Designing a Minibinder Against the Heme-Degrading Monooxygenase HmoA

The target, HmoA from Thermomonosporaceae, possibly one domain of the full protein: MAQVKVSARDTSQRSEIRVLVYLREPEGERGVIAEAYGRARELLEGTPGLRGDQLLRSVTDPRRFTLVMEWESRRAYAAWEKAHRERGHRSPLRPYQDRERPGGHYEVFALAAGRTFRQGDAVGVSP

The starting binder, 65 residues long: MPELPLRFLLAELAHALKSPEGRRAFARFMRREARRGSRGGPAGFRRRLARFLDELPFREDEIPF

Backbone model:
């Protein structure tokens, strides 16, 4: 396996992070995850380094949802994770985490490539 | 909060039992339940189990959220 190891101290700690938390709505309980996400946003509001969050609903299996958290850096996510593991409040979404999912109920990704099309992004467009 | 279906609760329990700490905590919970007996029936036990699981410390392999 050929994996290039970049300097772990600087590069890995600055990588943007996407955390996907997989959720499943109980049968007959429509709307509970959307409601819980609304309440969970209070726990996420103002979190240092959290750029945004979204709730996704699967098109092919409407009872499956995914919470996406967008972290500006691995350092920011790691700081949050450490603090919350010891002293964090339980999210209203926690009961719906899909613990039966193969591969687990969440995944953490470093942003490997991507771009956003927006006004004023001069770096990506050179005259 | 709505009560979770049994399948969801059992999946959370199985996850908690992956660590020695979770297994010890559950053993303590079950000893308390044994002293309590059958009061409240299965619905009562299910509610107390859900509360027990909700109050466990986050595991290393669990997102702390």
């Amino acid at each position: 396996m050929a994996q290039v190891k970049v300097s772990a101290r600087d590069t890995s700690q600055r990588s943007e992070i996407r955390v996907l938390v997989y959720l499943r709505e109980p049968e007959g309980e429509r709307g509970v995850i959307a409601e819980a996400y609304g309440r969970a946003r209070e726990l996420l509001e103002g979190t240092p380094g959290l750029r945004g969050d979204q709730l996704l609903r699967s098109v092919t299996d409407p009872r499956r949802f995914t919470l996406v958290m967008e972290w500006e850096s691995r350092r920011a996510y790691a700081a949050w994770e450490k603090a919350h593991r010891e002293r964090g409040h339980r999210s209203p979404l926690r009961p719906y985490q899909d613990r039966e999912r193969p591969g687990g109920h969440y995944e953490v990704f470093a942003l490997a490539a991507g771009r956003t099309f927006r006004q004023g992004d001069a770096v990506g467009v050179s005259p | 909060m709505p009560e979770l279906p049994l399948r969801f609760l059992l999946a959370e329990l199985a996850h908690a039992l992956k660590s020695p700490e979770g297994r010890r905590a559950f053993a303590r919970f079950m000893r308390r339940e044994a002293r309590r007996g059958s009061r409240g029936g299965p619905a009562g036990f299910r509610r107390r189990l859900a509360r027990f699981l909700d109050e466990l410390p986050f595991r290393e392999d669990e997102i702390p959220f």

The site on the target combines a hydrophobic pocket, lined by Val21, Leu44, Leu67 and Trp80, with a basic surface carrying Arg85, Arg90, Arg94 and Arg99. The binder's C-terminal tail runs past these arginines into the pocket, while its N-terminal loop and first helix lie near the target's Arg24, Pro26 and Pro95.

All structures and binding effects described here are computed, and none is measured. Each step is compared with the parent, the best design so far. Mutated residues belong to the binder, and the residues they contact belong to the target.

Step 1 puts glutamate in place of Phe58, and likely loses to the parent on binding. The phenylalanine lies against Arg85, Arg90 and Arg94, whereas the variant cannot be placed reliably. Although an acid seems a natural partner for arginines, their flat groups and long stems may be better served here by a ring.

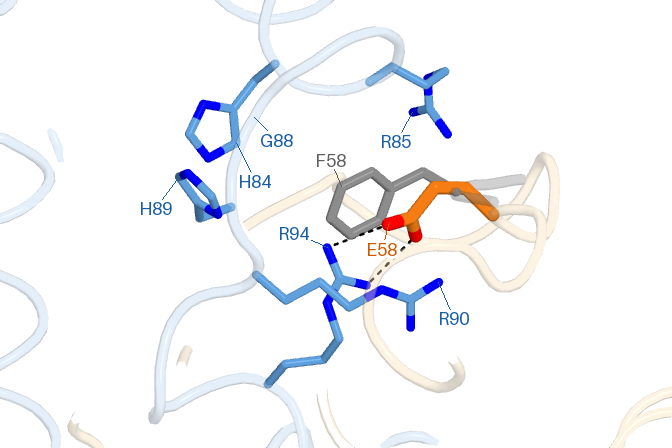
Glutamate in place of Phe58 near Arg85, Arg90 and Arg94, with the old side chain gray, the new one orange and target residues blue. Each close-up shows one of several predicted models, with close polar atoms joined by dashes; the text goes by what most predictions agree on, which may be fewer bonds.

Step 2, tyrosine in place of Pro5, looks like neither a better nor a worse binder than the parent. The proline rests on Pro26, while the tyrosine finds no lasting partner. Neighboring contacts shift without evident net benefit, so Pro5 stays.

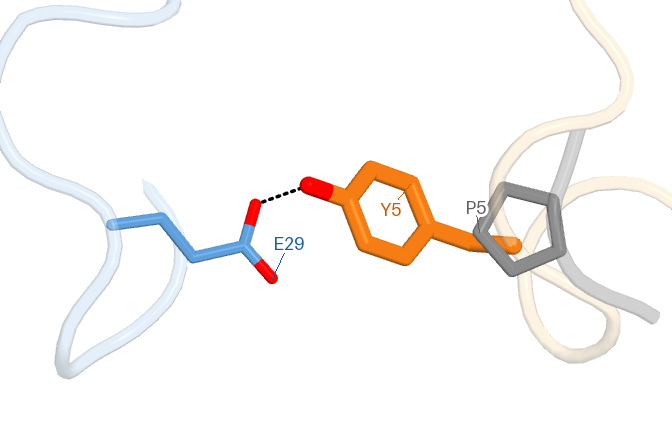
Tyrosine in place of Pro5 near the target's Glu29, with the old binder laid onto the new pose.

With glutamate in place of Asp61 in step 3, the target is expected to find the binder an unchanged partner. Either acid only grazes His105 and Tyr106, and the charge is conserved. The parent is kept.

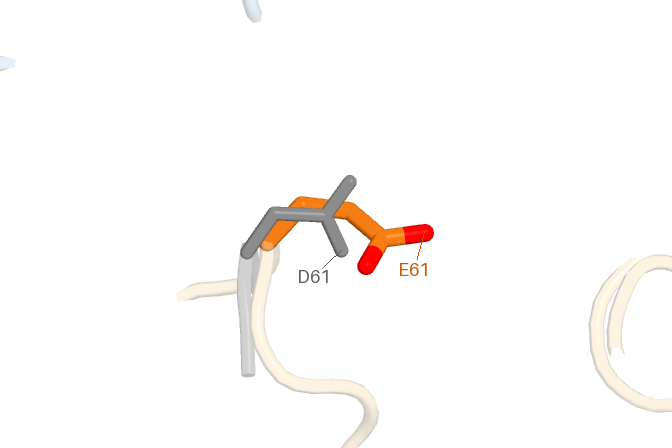
Glutamate in place of Asp61, with no target residue close enough to draw.

In step 4, asparagine in place of Pro2 makes the modelled interaction neither stronger nor weaker. The proline merely brushes Glu29, Val32 and Tyr96, and the asparagine holds no consistent contact, so little seems to be at stake.

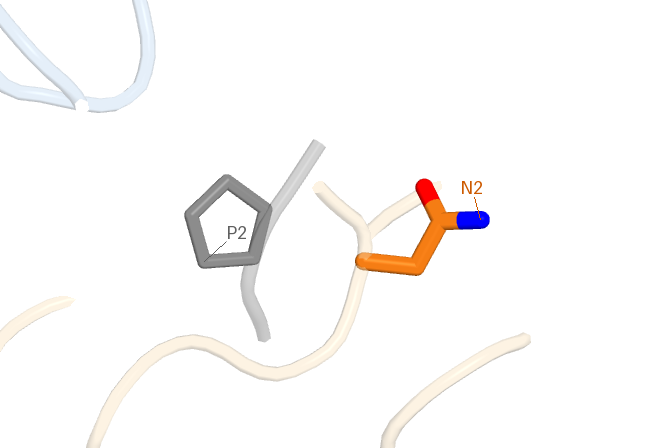
Asparagine in place of Pro2, with the old binder laid onto the new pose and no target residue near enough to show.

For step 5, alanine in place of Glu62, predicted affinity is lower than the parent's. The glutamate forms salt bridges with Arg94 and Arg99, leans on His105 and bonds through its backbone to Arg85. A methyl group cannot pair with arginine, which plausibly explains why the variant's binding position is uncertain.

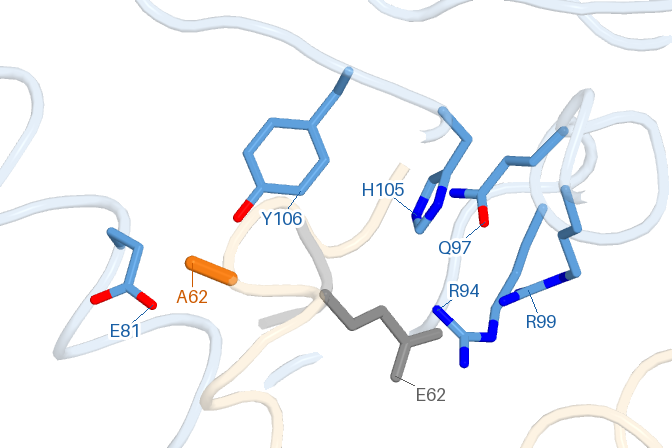
Alanine in place of Glu62, shown with the target's Arg94, Arg99 and His105.

Step 6, glutamine in place of Phe65, likely loses heavily on binding. The terminal phenylalanine sits among Ala40, Leu44, Leu67, Trp80 and Ser91, and no dependable arrangement emerges for the variant. Burying a polar amide in this largely nonpolar pocket probably costs hydrogen bonds to water that cannot be replaced.

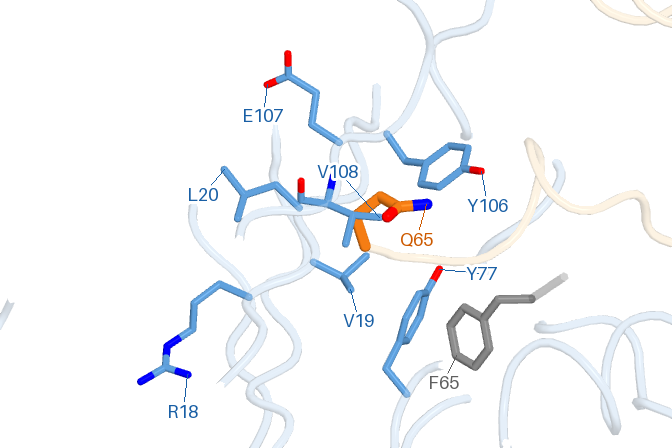
Glutamine in place of Phe65, laid onto the earlier design's pose near the target's Val19, Tyr77 and Tyr106.

Step 7, tryptophan in place of Phe58, looks about as good a binder as the parent. The larger ring keeps the packing against Arg85, Arg90 and Arg94, reaches Gly88 and forms a hydrogen bond to the backbone of His84. Extra contacts do not guarantee a gain, and Phe58 stays.

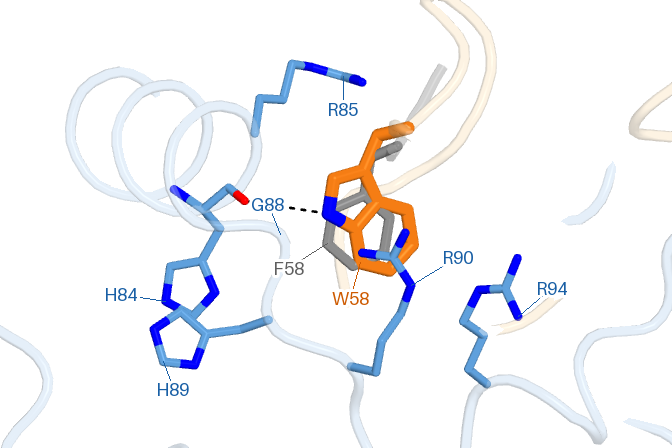
Tryptophan in place of Phe58 among the target's His84, Arg85, Gly88, Arg90 and Arg94.

Given isoleucine in place of Phe65 in step 8, the target is predicted to find a tighter partner. The isoleucine keeps Trp80, Ser91 and a backbone hydrogen bond to Gln97, gives up Ala40, Leu44 and Leu67, and adds a backbone bond to Arg94. Elsewhere, the binder's Arg7 gains a salt bridge with the target's Glu29. A smaller side chain that is still hydrophobic may let the tail settle more comfortably. This variant becomes the parent.

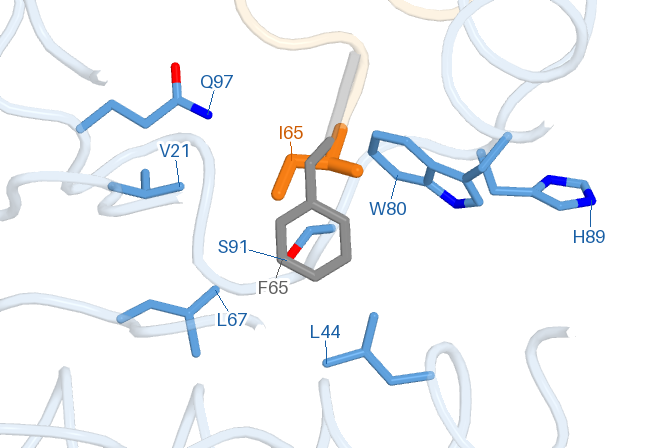
Isoleucine in place of Phe65, shown with the target's Leu44, Leu67, Trp80, Ser91 and Gln97.

In step 9, serine in place of Asp61 makes the predicted interaction much weaker, and the complex is no longer well defined. The aspartate hardly meets His105 and Tyr106, so direct contacts do not explain the loss.

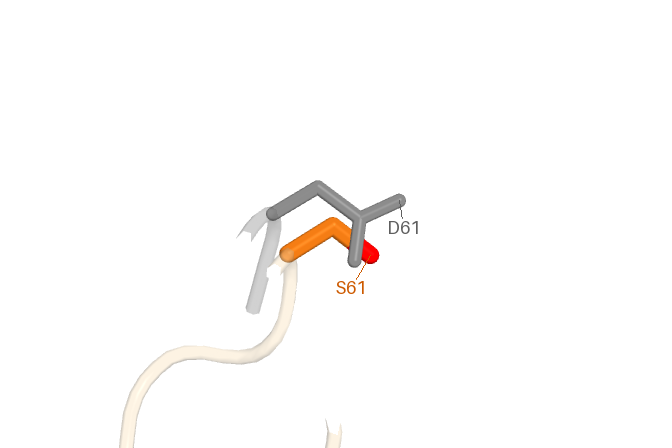
Serine in place of Asp61, with no target residue within drawing range.

For step 10, tyrosine in place of Glu62, computed affinity is far lower. In this parent the glutamate pairs with Arg94 and bonds through its backbone to Arg85, while the variant has no trustworthy placement. Small alanine and bulky tyrosine both fare worse, which points to the missing charge more than to size.

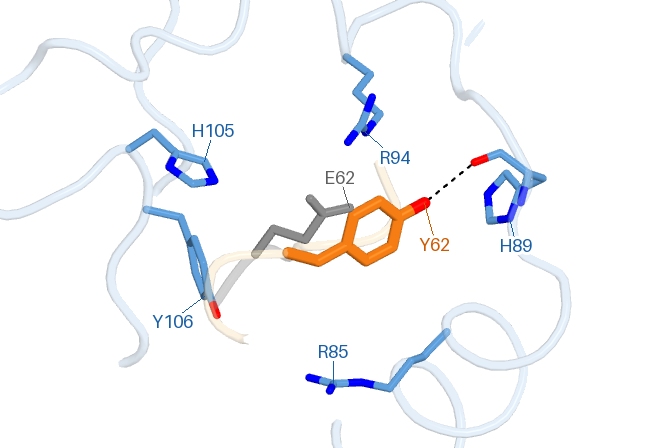
Tyrosine in place of Glu62 near the target's Arg85, Arg94 and His105.

Step 11, proline in place of Ile63, likely loses on binding. The isoleucine packs against Val21, Trp80 and Tyr106 and makes a backbone hydrogen bond to His105. Proline still touches Val21 and Tyr106 and now rests on Gln97 and His105, but the Trp80 contact and the bond are gone. Its short ring and lack of a backbone NH may account for both.

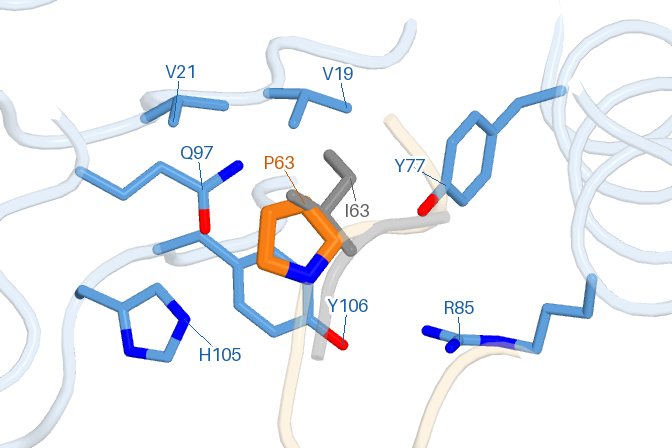
Proline in place of Ile63, shown with the target's Val21, Gln97, His105 and Tyr106.

Step 12, glutamine in place of Asp61, looks like a much worse binder, with no clear way of sitting on the target. Glutamate, of nearly the same shape, was tolerated in an earlier parent, whereas both neutral replacements fare badly. We can infer that negative charge matters here, perhaps through longer-range attraction to the basic site.

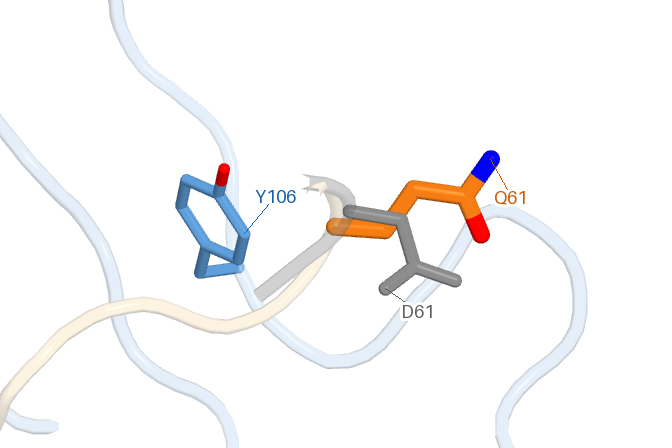
Glutamine in place of Asp61 near the target's Tyr106.

Step 13 combines tryptophan in place of Glu12 with asparagine in place of Asp54, and the target is expected to find this a tighter partner. Position 12 trades salt bridges with Arg94 and Arg99 for packing against both arginines and Pro95, a surface that could suit a broad ring. The backbone hydrogen bond at position 54 moves from Arg90 to Arg94, and the binder's N-terminal contacts rearrange. Neither mutation can be credited alone, and both pass into the new parent.

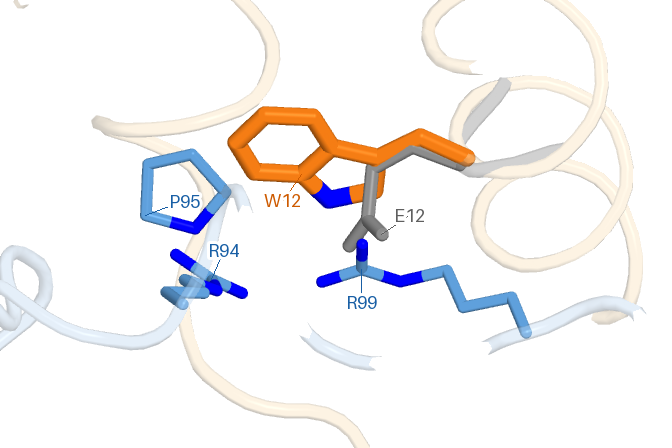
Tryptophan in place of Glu12 beside the target's Arg94, Pro95 and Arg99, with the old binder laid onto the new pose.

In step 14, valine in place of Asn54 makes the modelled interaction much weaker. The backbone bond to Arg94 disappears, the valine only skims Arg90 and Arg94, and the binder's Phe58 loses touch with the target's His89. Aspartate and asparagine both suit helix ends, whereas branched valine may disturb the backbone as the third helix gives way to the tail.

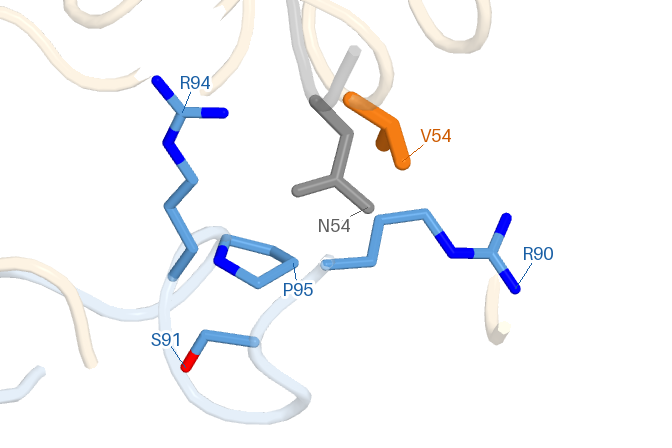
Valine in place of Asn54 near the target's Arg90 and Arg94.

For step 15, glutamate in place of Leu53, predicted affinity is far lower, and the binding geometry is unresolved. The leucine scarcely reaches Arg94 in this parent, so interface contacts offer little explanation. It may instead support the binder's own fold.

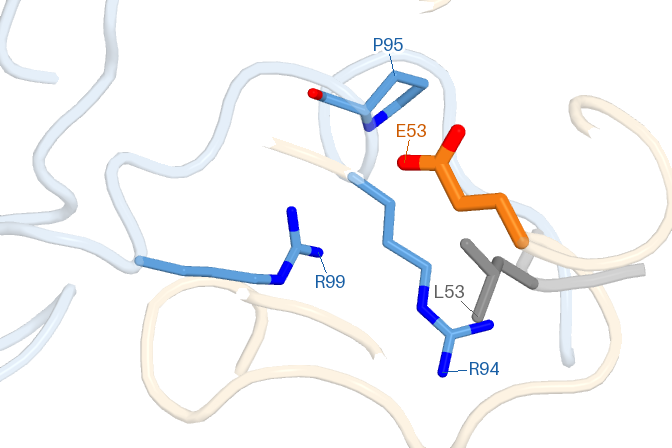
Glutamate in place of Leu53, laid onto the earlier design's pose near the target's Arg94, Pro95 and Arg99.

Step 16, tyrosine in place of Phe58, likely wins on binding. The ring keeps its packing against Arg85, His89 and Arg94, and the added hydroxyl allows hydrogen bonds to the backbone of His89 and Ser91. Tryptophan also gained a bond, in an earlier parent, yet only tied, so the position of the polar group probably matters. Tyr58 is carried forward.

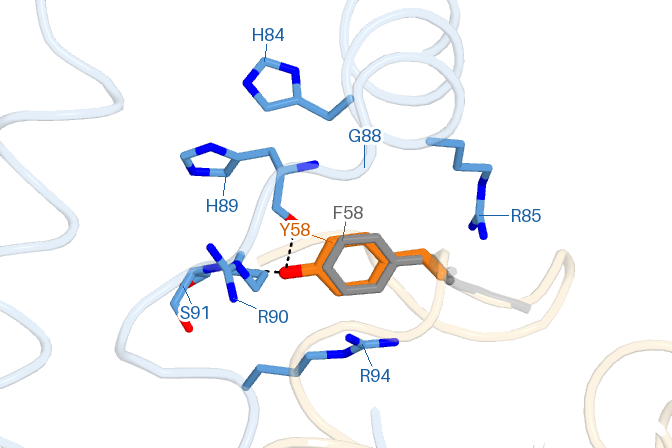
Tyrosine in place of Phe58, shown with the target's Arg85, His89, Ser91 and Arg94.

Step 17, methionine in place of Phe8, looks like a better binder than the parent and is kept. Both side chains lie against Arg24 and Pro26, so the contacts leave the gain unexplained, though flexible methionine may fit that surface more closely.

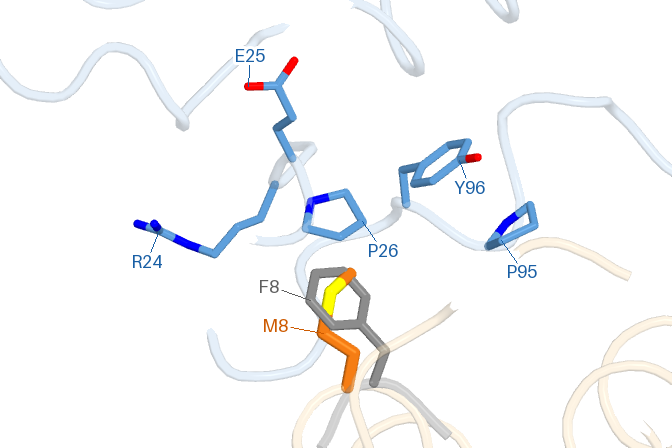
Methionine in place of Phe8 beside the target's Arg24 and Pro26.

The best design overall carries Met8, Trp12, Asn54, Tyr58 and Ile65. It is predicted to bind far better than the starting binder, with a confidently modelled interface.

Its sequence: MPELPLRMLLAWLAHALKSPEGRRAFARFMRREARRGSRGGPAGFRRRLARFLNELPYREDEIPI

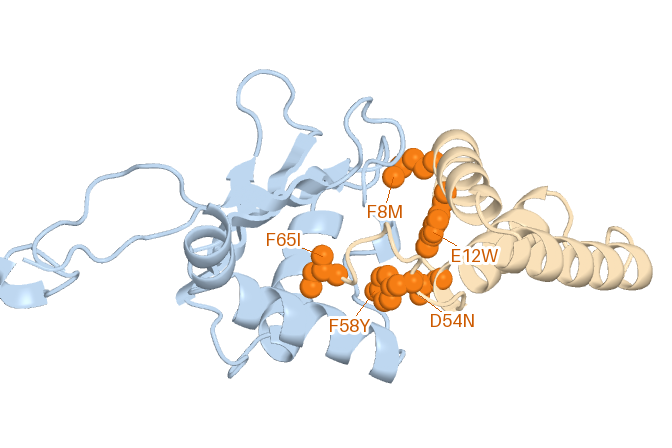
The whole final complex, with the target pale blue, the binder pale orange and the side chains that differ from the start as orange spheres.

The predictions favor a binder whose tail is hydrophobic at the tip and acidic just before it. Isoleucine at binder positions 63 and 65 meets the target's pocket around Val21 and Trp80, with Ile65 also reaching Leu44 and Leu67 in the final model. Glu62 pairs with the target's Arg94 and Arg99, and position 61 appears to need an acid despite making little contact. Position 58 prefers an aromatic ring, especially tyrosine, which can also bond to the target's backbone.

Ahead of the tail, the predictions favor keeping Leu53 and a short polar residue at 54, where the binder's backbone engages the target's Arg90 and Arg94. On the first helix they favor methionine at 8 and tryptophan at 12, the latter tested only together with Asn54. Positions 2 and 5 seem tolerant of the replacements tried. What they advise against is a polar side chain at 65, proline at 63, neutral residues at 61 or 62, valine at 54, and glutamate at 53 or 58, however inviting the target's arginines may look.